Engineer: The target is the stress responsive A/B barrel domain protein from Solobacterium: MIRHIVMFKLQAENHEESLKEAVTLAKTLTGLEEVASGEVVCNHKDADPTNYDFALVFDFVSFAALGAYQVHPEHLKLKALLKDKIQARSCVDYEI

The starting nanobody, numbered sequentially along its chain: EVQLLESGGGEVQPGGSLRLSCAASGFTPRIKFLSWYRQAPGKQREWVSTIFSSGRTDYAESVKGRFTISRDNAKNTLYLQMSSLRAEDTAVYYCAALEQGPNPWNYTEYWGQGTLVTVKP

Predicted starting complex, target first:
Amino acid sequence: MIRHIVMFKLQAENHEESLKEAVTLAKTLTGLEEVASGEVVCNHKDADPTNYDFALVFDFVSFAALGAYQVHPEHLKLKALLKDKIQARSCVDYEI
Amino acid sequence: EVQLLESGGGEVQPGGSLRLSCAASGFTPRIKFLSWYRQAPGKQREWVSTIFSSGRTDYAESVKGRFTISRDNAKNTLYLQMSSLRAEDTAVYYCAALEQGPNPWNYTEYWGQGTLVTVKP
């Protein structure tokens, strides 16, 4: 299994609505066959507000499945949605 | 409960062919995909191939072009057709199923007991 963790920090403009929209779309990606399992999590309201806003924690059977996920039309919709809304993105992939 | 039983292992000459079968029972709609893994003596278990519900198949680079995964949904049986076998293919082969839990972030893996494939020197 390959675990793919990606975190996003959104810009301040329209932050609450942008977060809601991005999280909603990201959650639909857990239904893709390429995704073995997936969770979308948000920074807790009581946590440090300078933390990342939300993260995807997705597992894949292989790097081939991860690669197919990254070019999937539904993933590309999320990427397009975030293009003008993200301040920062960080990612790590590791074997579990 | 999901149960998996491998069969079809045996001894084969280099360049030979063998077909493994995995009889499955107790599948739920939450089964996402079926896989073959293998473990050679003294080595870590490695992923070999996966078949998804759509019929999409993925292969480890070491077996591409030589191995073919398939399934028969009517019989709940997974197959691994192996050809052009080499000494490095000698291993215990395991059938595996991934079941998504009630939430998309939980899953259960089910494993068969394994079947031994020996490629003679």

Analyst: All structures and binding effects here are computed, and would need experiments to confirm them.

Engineer: Does the binder swap D58G retain, exceed or fall short of the starting design's binding?

Analyst: It is predicted to fall far short. Asp58 in CDR2 only grazes the target's helix residues Ala64 and Ala65, yet the glycine variant has no reliable pose. Such light contacts don't explain the loss.

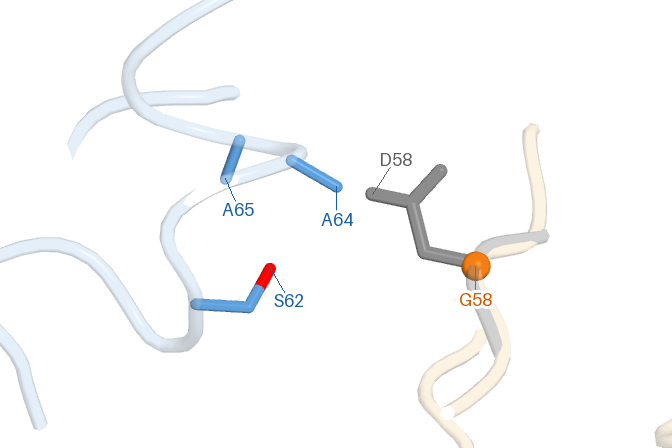
D58G laid onto the earlier pose, with the old side chain gray, the new residue orange, and target Ser62, Ala64 and Ala65 blue. Dashes in these pictures mark polar contacts in a single prediction; the text counts only contacts that most of the models share.

Engineer: Is K32I worse at binding than the baseline, our best design so far?

Analyst: Yes, much worse in the prediction. Lys32 in CDR1 hydrogen-bonds to the backbone of target Leu32 and Val35. Isoleucine's side chain cannot donate those bonds, which may be why no convincing complex emerges.

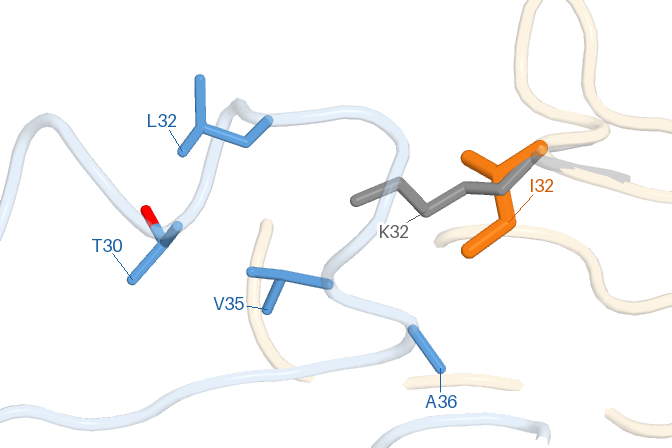
K32I on the earlier pose, with target Thr30, Leu32 and Val35.

Engineer: Is complex formation favoured or disfavoured by D58Y with W105S?

Analyst: Strongly disfavoured, as modelled, with no dependable pose. Trp105 in CDR3 pairs its backbone with target Gly38 and rests against Glu39. Serine probably gives up that packing, but Asp58 changes too, so the blame cannot be divided.

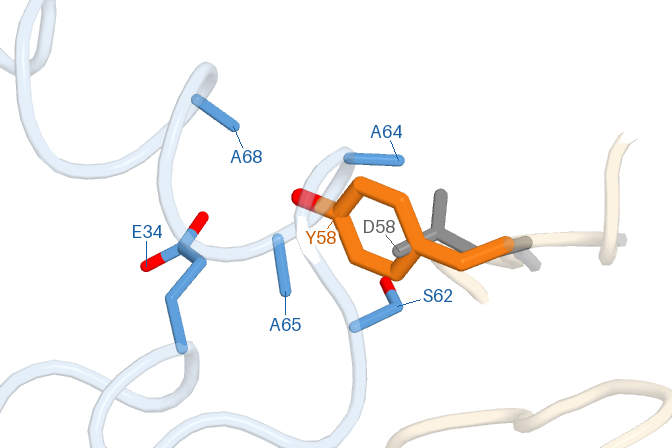
D58Y with target Glu34, Ser62, Ala64 and Ala65.

Engineer: Are R56Y and Y107W likely to reinforce the interaction?

Analyst: No, they are expected to undermine it severely, leaving the binder's placement uncertain. Binder Arg56 forms a salt bridge with target Glu34, while binder Tyr107 lies against target Met1 and Ser37. Either the lost charge or the larger ring could be responsible.

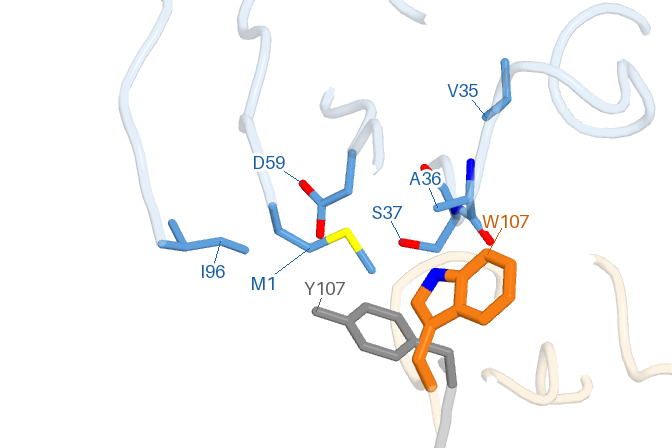
Y107W on the earlier pose, with target Met1, Ser37 and Asp59.

Engineer: Does S53I with D58T make a stronger binder?

Analyst: No, a far weaker one by prediction, without a trustworthy pose. Binder Ser53 only brushes target Glu33, and Asp58's contacts are similarly light. Since replacing Asp58 alone also hurts, it may support the binder's local structure.

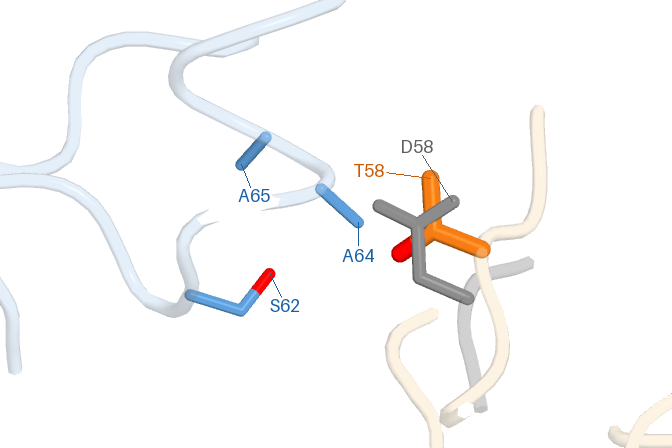
D58T with target Ser62, Ala64 and Ala65.

Engineer: How does R56V with L98M compare with the baseline?

Analyst: Its computed binding falls far short, and no clear pose appears. Valine cannot keep the salt bridge to target Glu34, and flexible methionine replaces the leucine seated against target Ala36. Either could contribute.

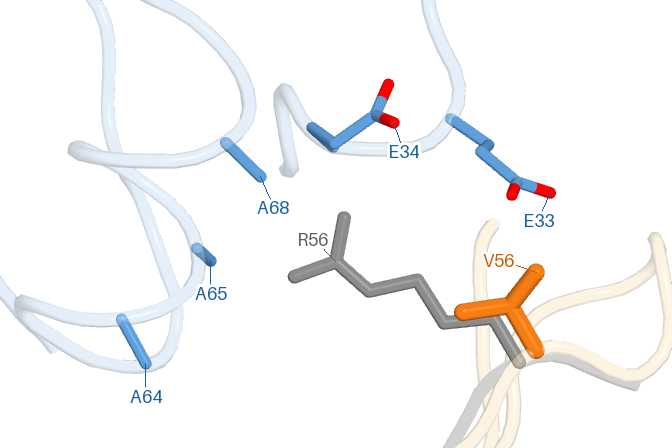
R56V with target Glu33, Glu34 and Ala64.

Engineer: Is S54D worse at binding?

Analyst: Yes, it is predicted to be much worse, with its position unresolved. Ser54 in CDR2 hydrogen-bonds to target Glu33. Aspartate puts a negative charge beside that glutamate, probably turning attraction into repulsion.

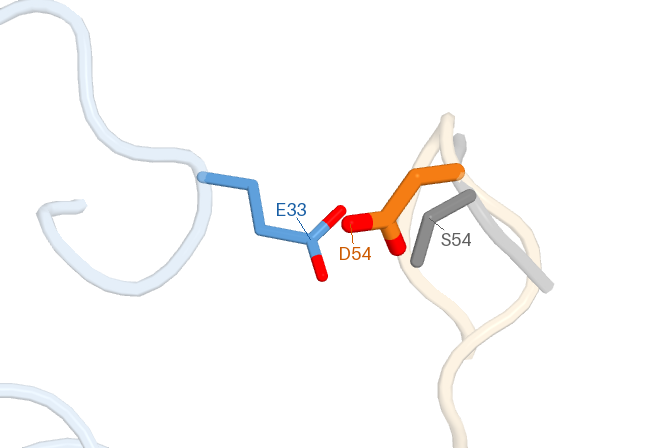
S54D on the earlier pose, with target Glu33.

Engineer: Does R56F alone favour or disfavour the complex?

Analyst: It heavily disfavours the modelled complex, leaving no credible pose. This isolates binder Arg56: phenylalanine offers bulk without charge, suggesting that the salt bridge to target Glu34 matters.

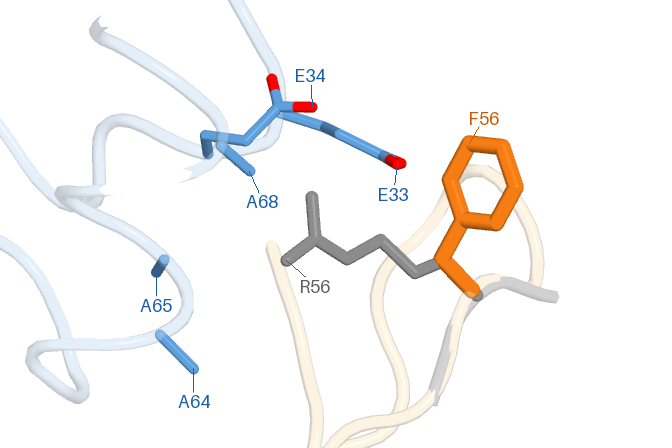
R56F on the earlier pose, with target Glu33, Glu34 and Ala64.

Engineer: Is S53R likely to reinforce the interaction?

Analyst: Yes, reinforcement is predicted, and this becomes the baseline. Like serine, Arg53 hardly reaches target Glu33, and binder Lys32 loses its bond to target Leu32. The contacts don't explain the gain, though longer-range attraction to the acidic loop is plausible.

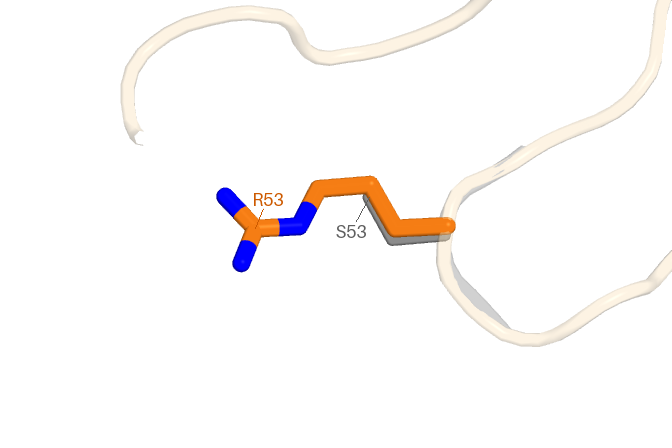
S53R, with no target residue near enough to draw.

Engineer: Is the variant with D58W and P104N stronger than this baseline?

Analyst: No, it is computed to be far weaker and cannot be placed reliably. Binder Asp58 now rests against target Ala64. Pro104 in CDR3 touches target Thr30 and pairs backbones with Gly38. Losing either the aspartate or proline's packing might be costly.

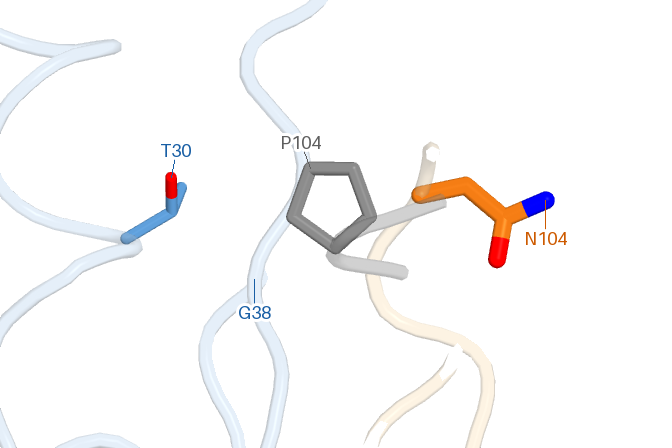
P104N on the earlier pose, with target Thr30 and Gly38.

Engineer: Does F52Y with R56S match, exceed or fall short of the baseline?

Analyst: Predicted binding falls far short. Binder Phe52 lies against target Glu33; tyrosine also reaches Glu34. Ser56 hydrogen-bonds to Glu33, but the Glu34 salt bridge disappears. Elsewhere, binder Trp47 and Trp105 gain contacts while Thr50 and Asp58 lose theirs. The new neutral contacts may be poor substitutes for the charge pair.

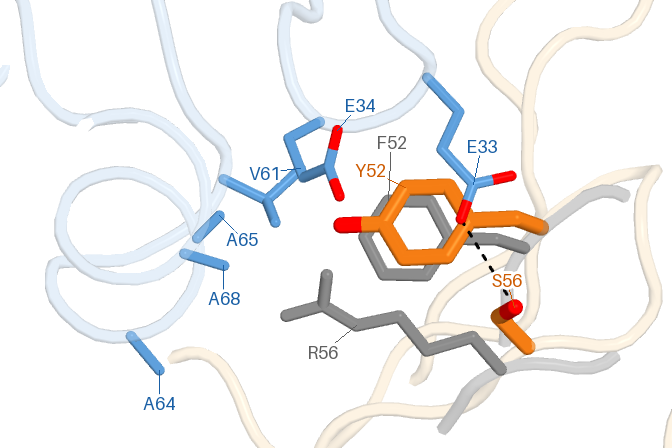
F52Y and R56S with target Glu33, Glu34 and Val61.

Engineer: Is T50F a worse binder?

Analyst: Yes, far worse as modelled, with no settled pose. Thr50 in CDR2 sits against target Val61, and a phenyl ring probably overfills that space.

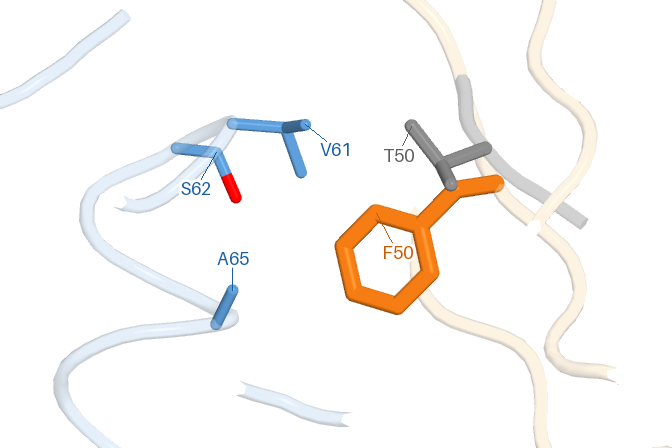
T50F with target Val61, Ser62 and Ala65.

Engineer: Is the complex favoured or disfavoured by F52R with L98F?

Analyst: Strongly disfavoured in the prediction, and its geometry is uncertain. The binder loses its ring against target Glu33 and gains bulk where Leu98 meets target Ala36. Neither swap is isolated, but adding positive charge near the acidic loop is evidently no guarantee.

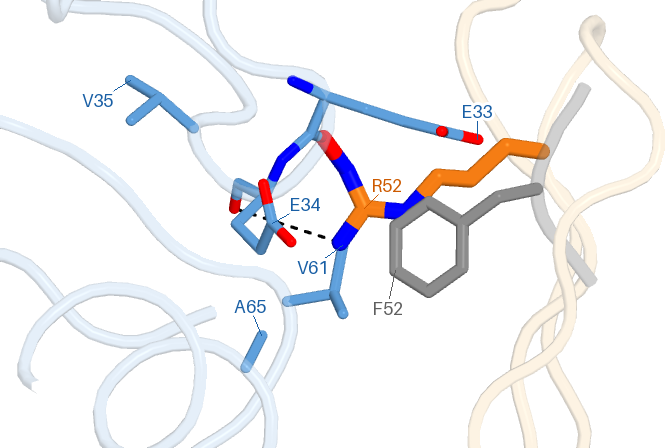
F52R with target Glu33, Glu34 and Val61.

Engineer: Should T108I reinforce the interaction?

Analyst: No, it is expected to leave it about the same, so the baseline stays. Neither residue at this CDR3 position steadily contacts the target. Binder Lys32 gains a bond to target Ala36's backbone without evident benefit.

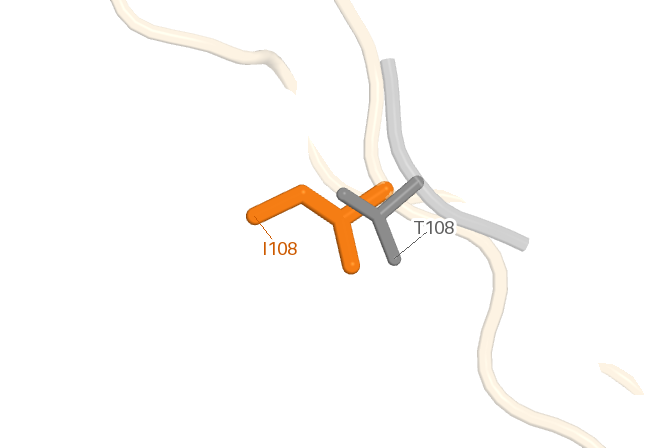
T108I, with no target residue near enough to draw.

Engineer: Is T50M with W105L a stronger binder?

Analyst: No, it is predicted to be much weaker, lacking a reliable pose. Methionine may crowd target Val61, while leucine offers target Glu39 less surface than tryptophan. Their effects cannot be separated.

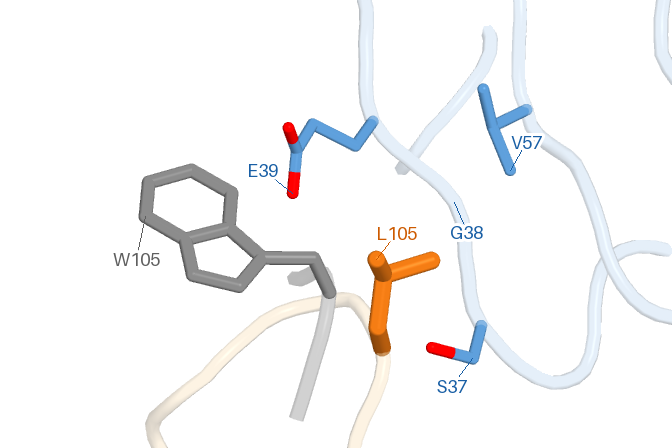
W105L with target Ser37, Gly38 and Glu39.

Engineer: Where does N103E with P104G stand against the baseline?

Analyst: It exceeds it in computed binding, and both swaps carry forward. Binder position 103 has no steady contact before or after. Gly104 keeps the backbone bond to target Gly38 but loses proline's packing against Thr30. Binder Lys32 gains bonds to the backbone of target Thr30 and Leu32, and framework Trp47 meets target Val61. The interface may be resettling, but neither swap can take sole credit.

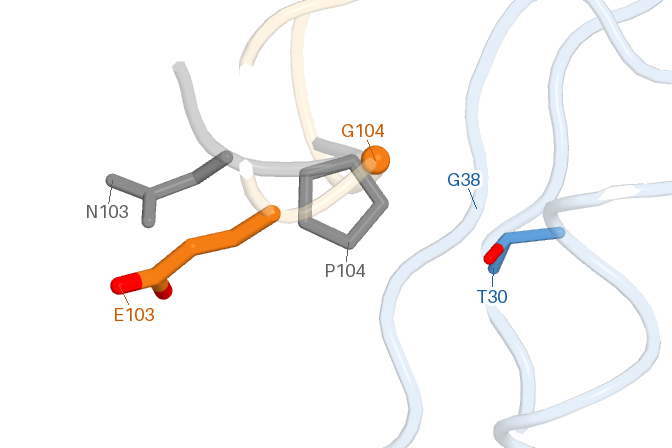
N103E and P104G with target Thr30 and Gly38.

Engineer: Is Q100R with G104P worse at binding?

Analyst: Yes, it is predicted to be worse, so the baseline holds. Gln100 in CDR3 hydrogen-bonds to the backbone of target Thr30 and Ala36; arginine keeps only Thr30. Proline regains its Thr30 packing, and binder Trp105 pairs with target Gly38. However, binder Lys32, Trp47 and Arg56 lose contacts with target Thr30, Val61 and Ala64 respectively, which may outweigh those gains.

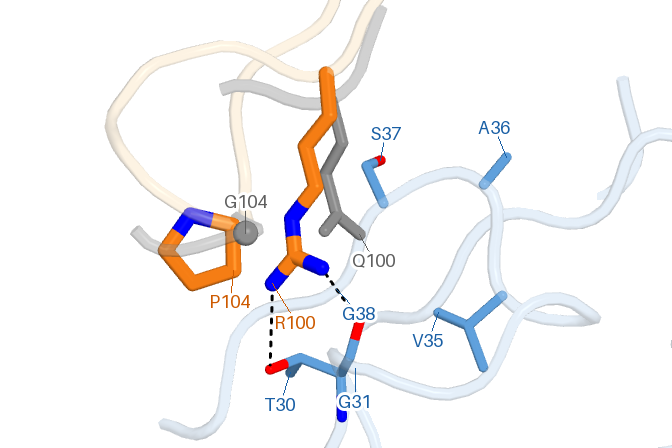
Q100R and G104P with target Thr30, Ala36 and Gly38.

Engineer: Is complex formation favoured or disfavoured by G104P with Y107R?

Analyst: Favoured, by prediction, and both swaps are kept. Binder Tyr107 lies against target Met1, Ala36, Ser37 and Asp59. Arginine keeps all but Ala36, adding a hydrogen bond to Ser37 and a salt bridge with Asp59, despite nearby target Arg3. Proline again meets target Thr30 and binder Trp105 pairs with target Gly38, while binder Gln100 loses its bonds and Trp47 leaves target Val61. The salt bridge plausibly helps, though Y107R is never tested alone.

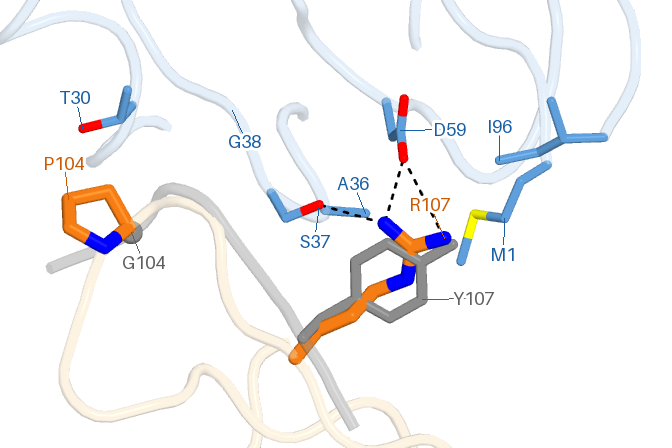
Y107R and G104P with target Met1, Thr30, Ser37, Gly38 and Asp59.

Engineer: Which design is best overall?

Analyst: That last variant, carrying S53R, N103E and Y107R, with Pro104 restored. It has a confidently modelled interface and is predicted to bind far better than the start: EVQLLESGGGEVQPGGSLRLSCAASGFTPRIKFLSWYRQAPGKQREWVSTIFRSGRTDYAESVKGRFTISRDNAKNTLYLQMSSLRAEDTAVYYCAALEQGPEPWNRTEYWGQGTLVTVKP

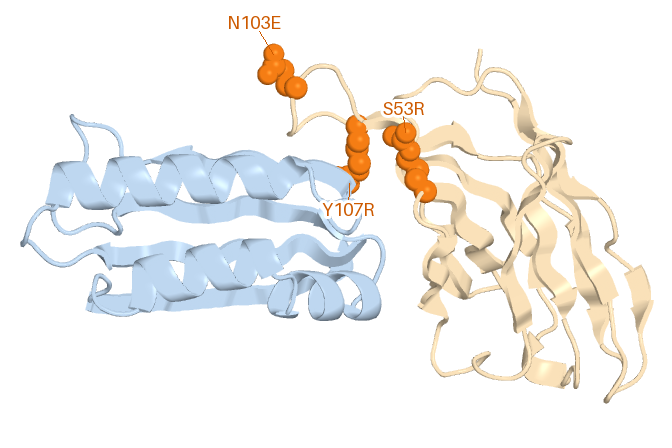
The final complex, with the target pale blue, the binder pale orange and side chains differing from the start as orange spheres.

Engineer: What does this target want from a binder?

Analyst: The predictions favour complementing its acidic loop with CDR2: binder Phe52 and a hydrogen-bonding Ser54 at target Glu33, a positive Arg56 at target Glu34, and Arg53 nearby. Binder Lys32 supplies hydrogen bonds to the adjoining target backbone.

Along the target's strand, they favour backbone pairing from binder positions 104 and 105 to Gly38, with proline or glycine at 104 and tryptophan at 105, plus Arg107 reaching target Asp59. Binder Phe33, Thr50 and Leu98 cover the hydrophobic patch of target Ala36 and Val61, with framework Trp47 against target Ser62.

They argue against negative charge at binder position 54, bulk at 50, uncharged replacements at 32 or 56, and replacing Asp58, however modest its contacts look.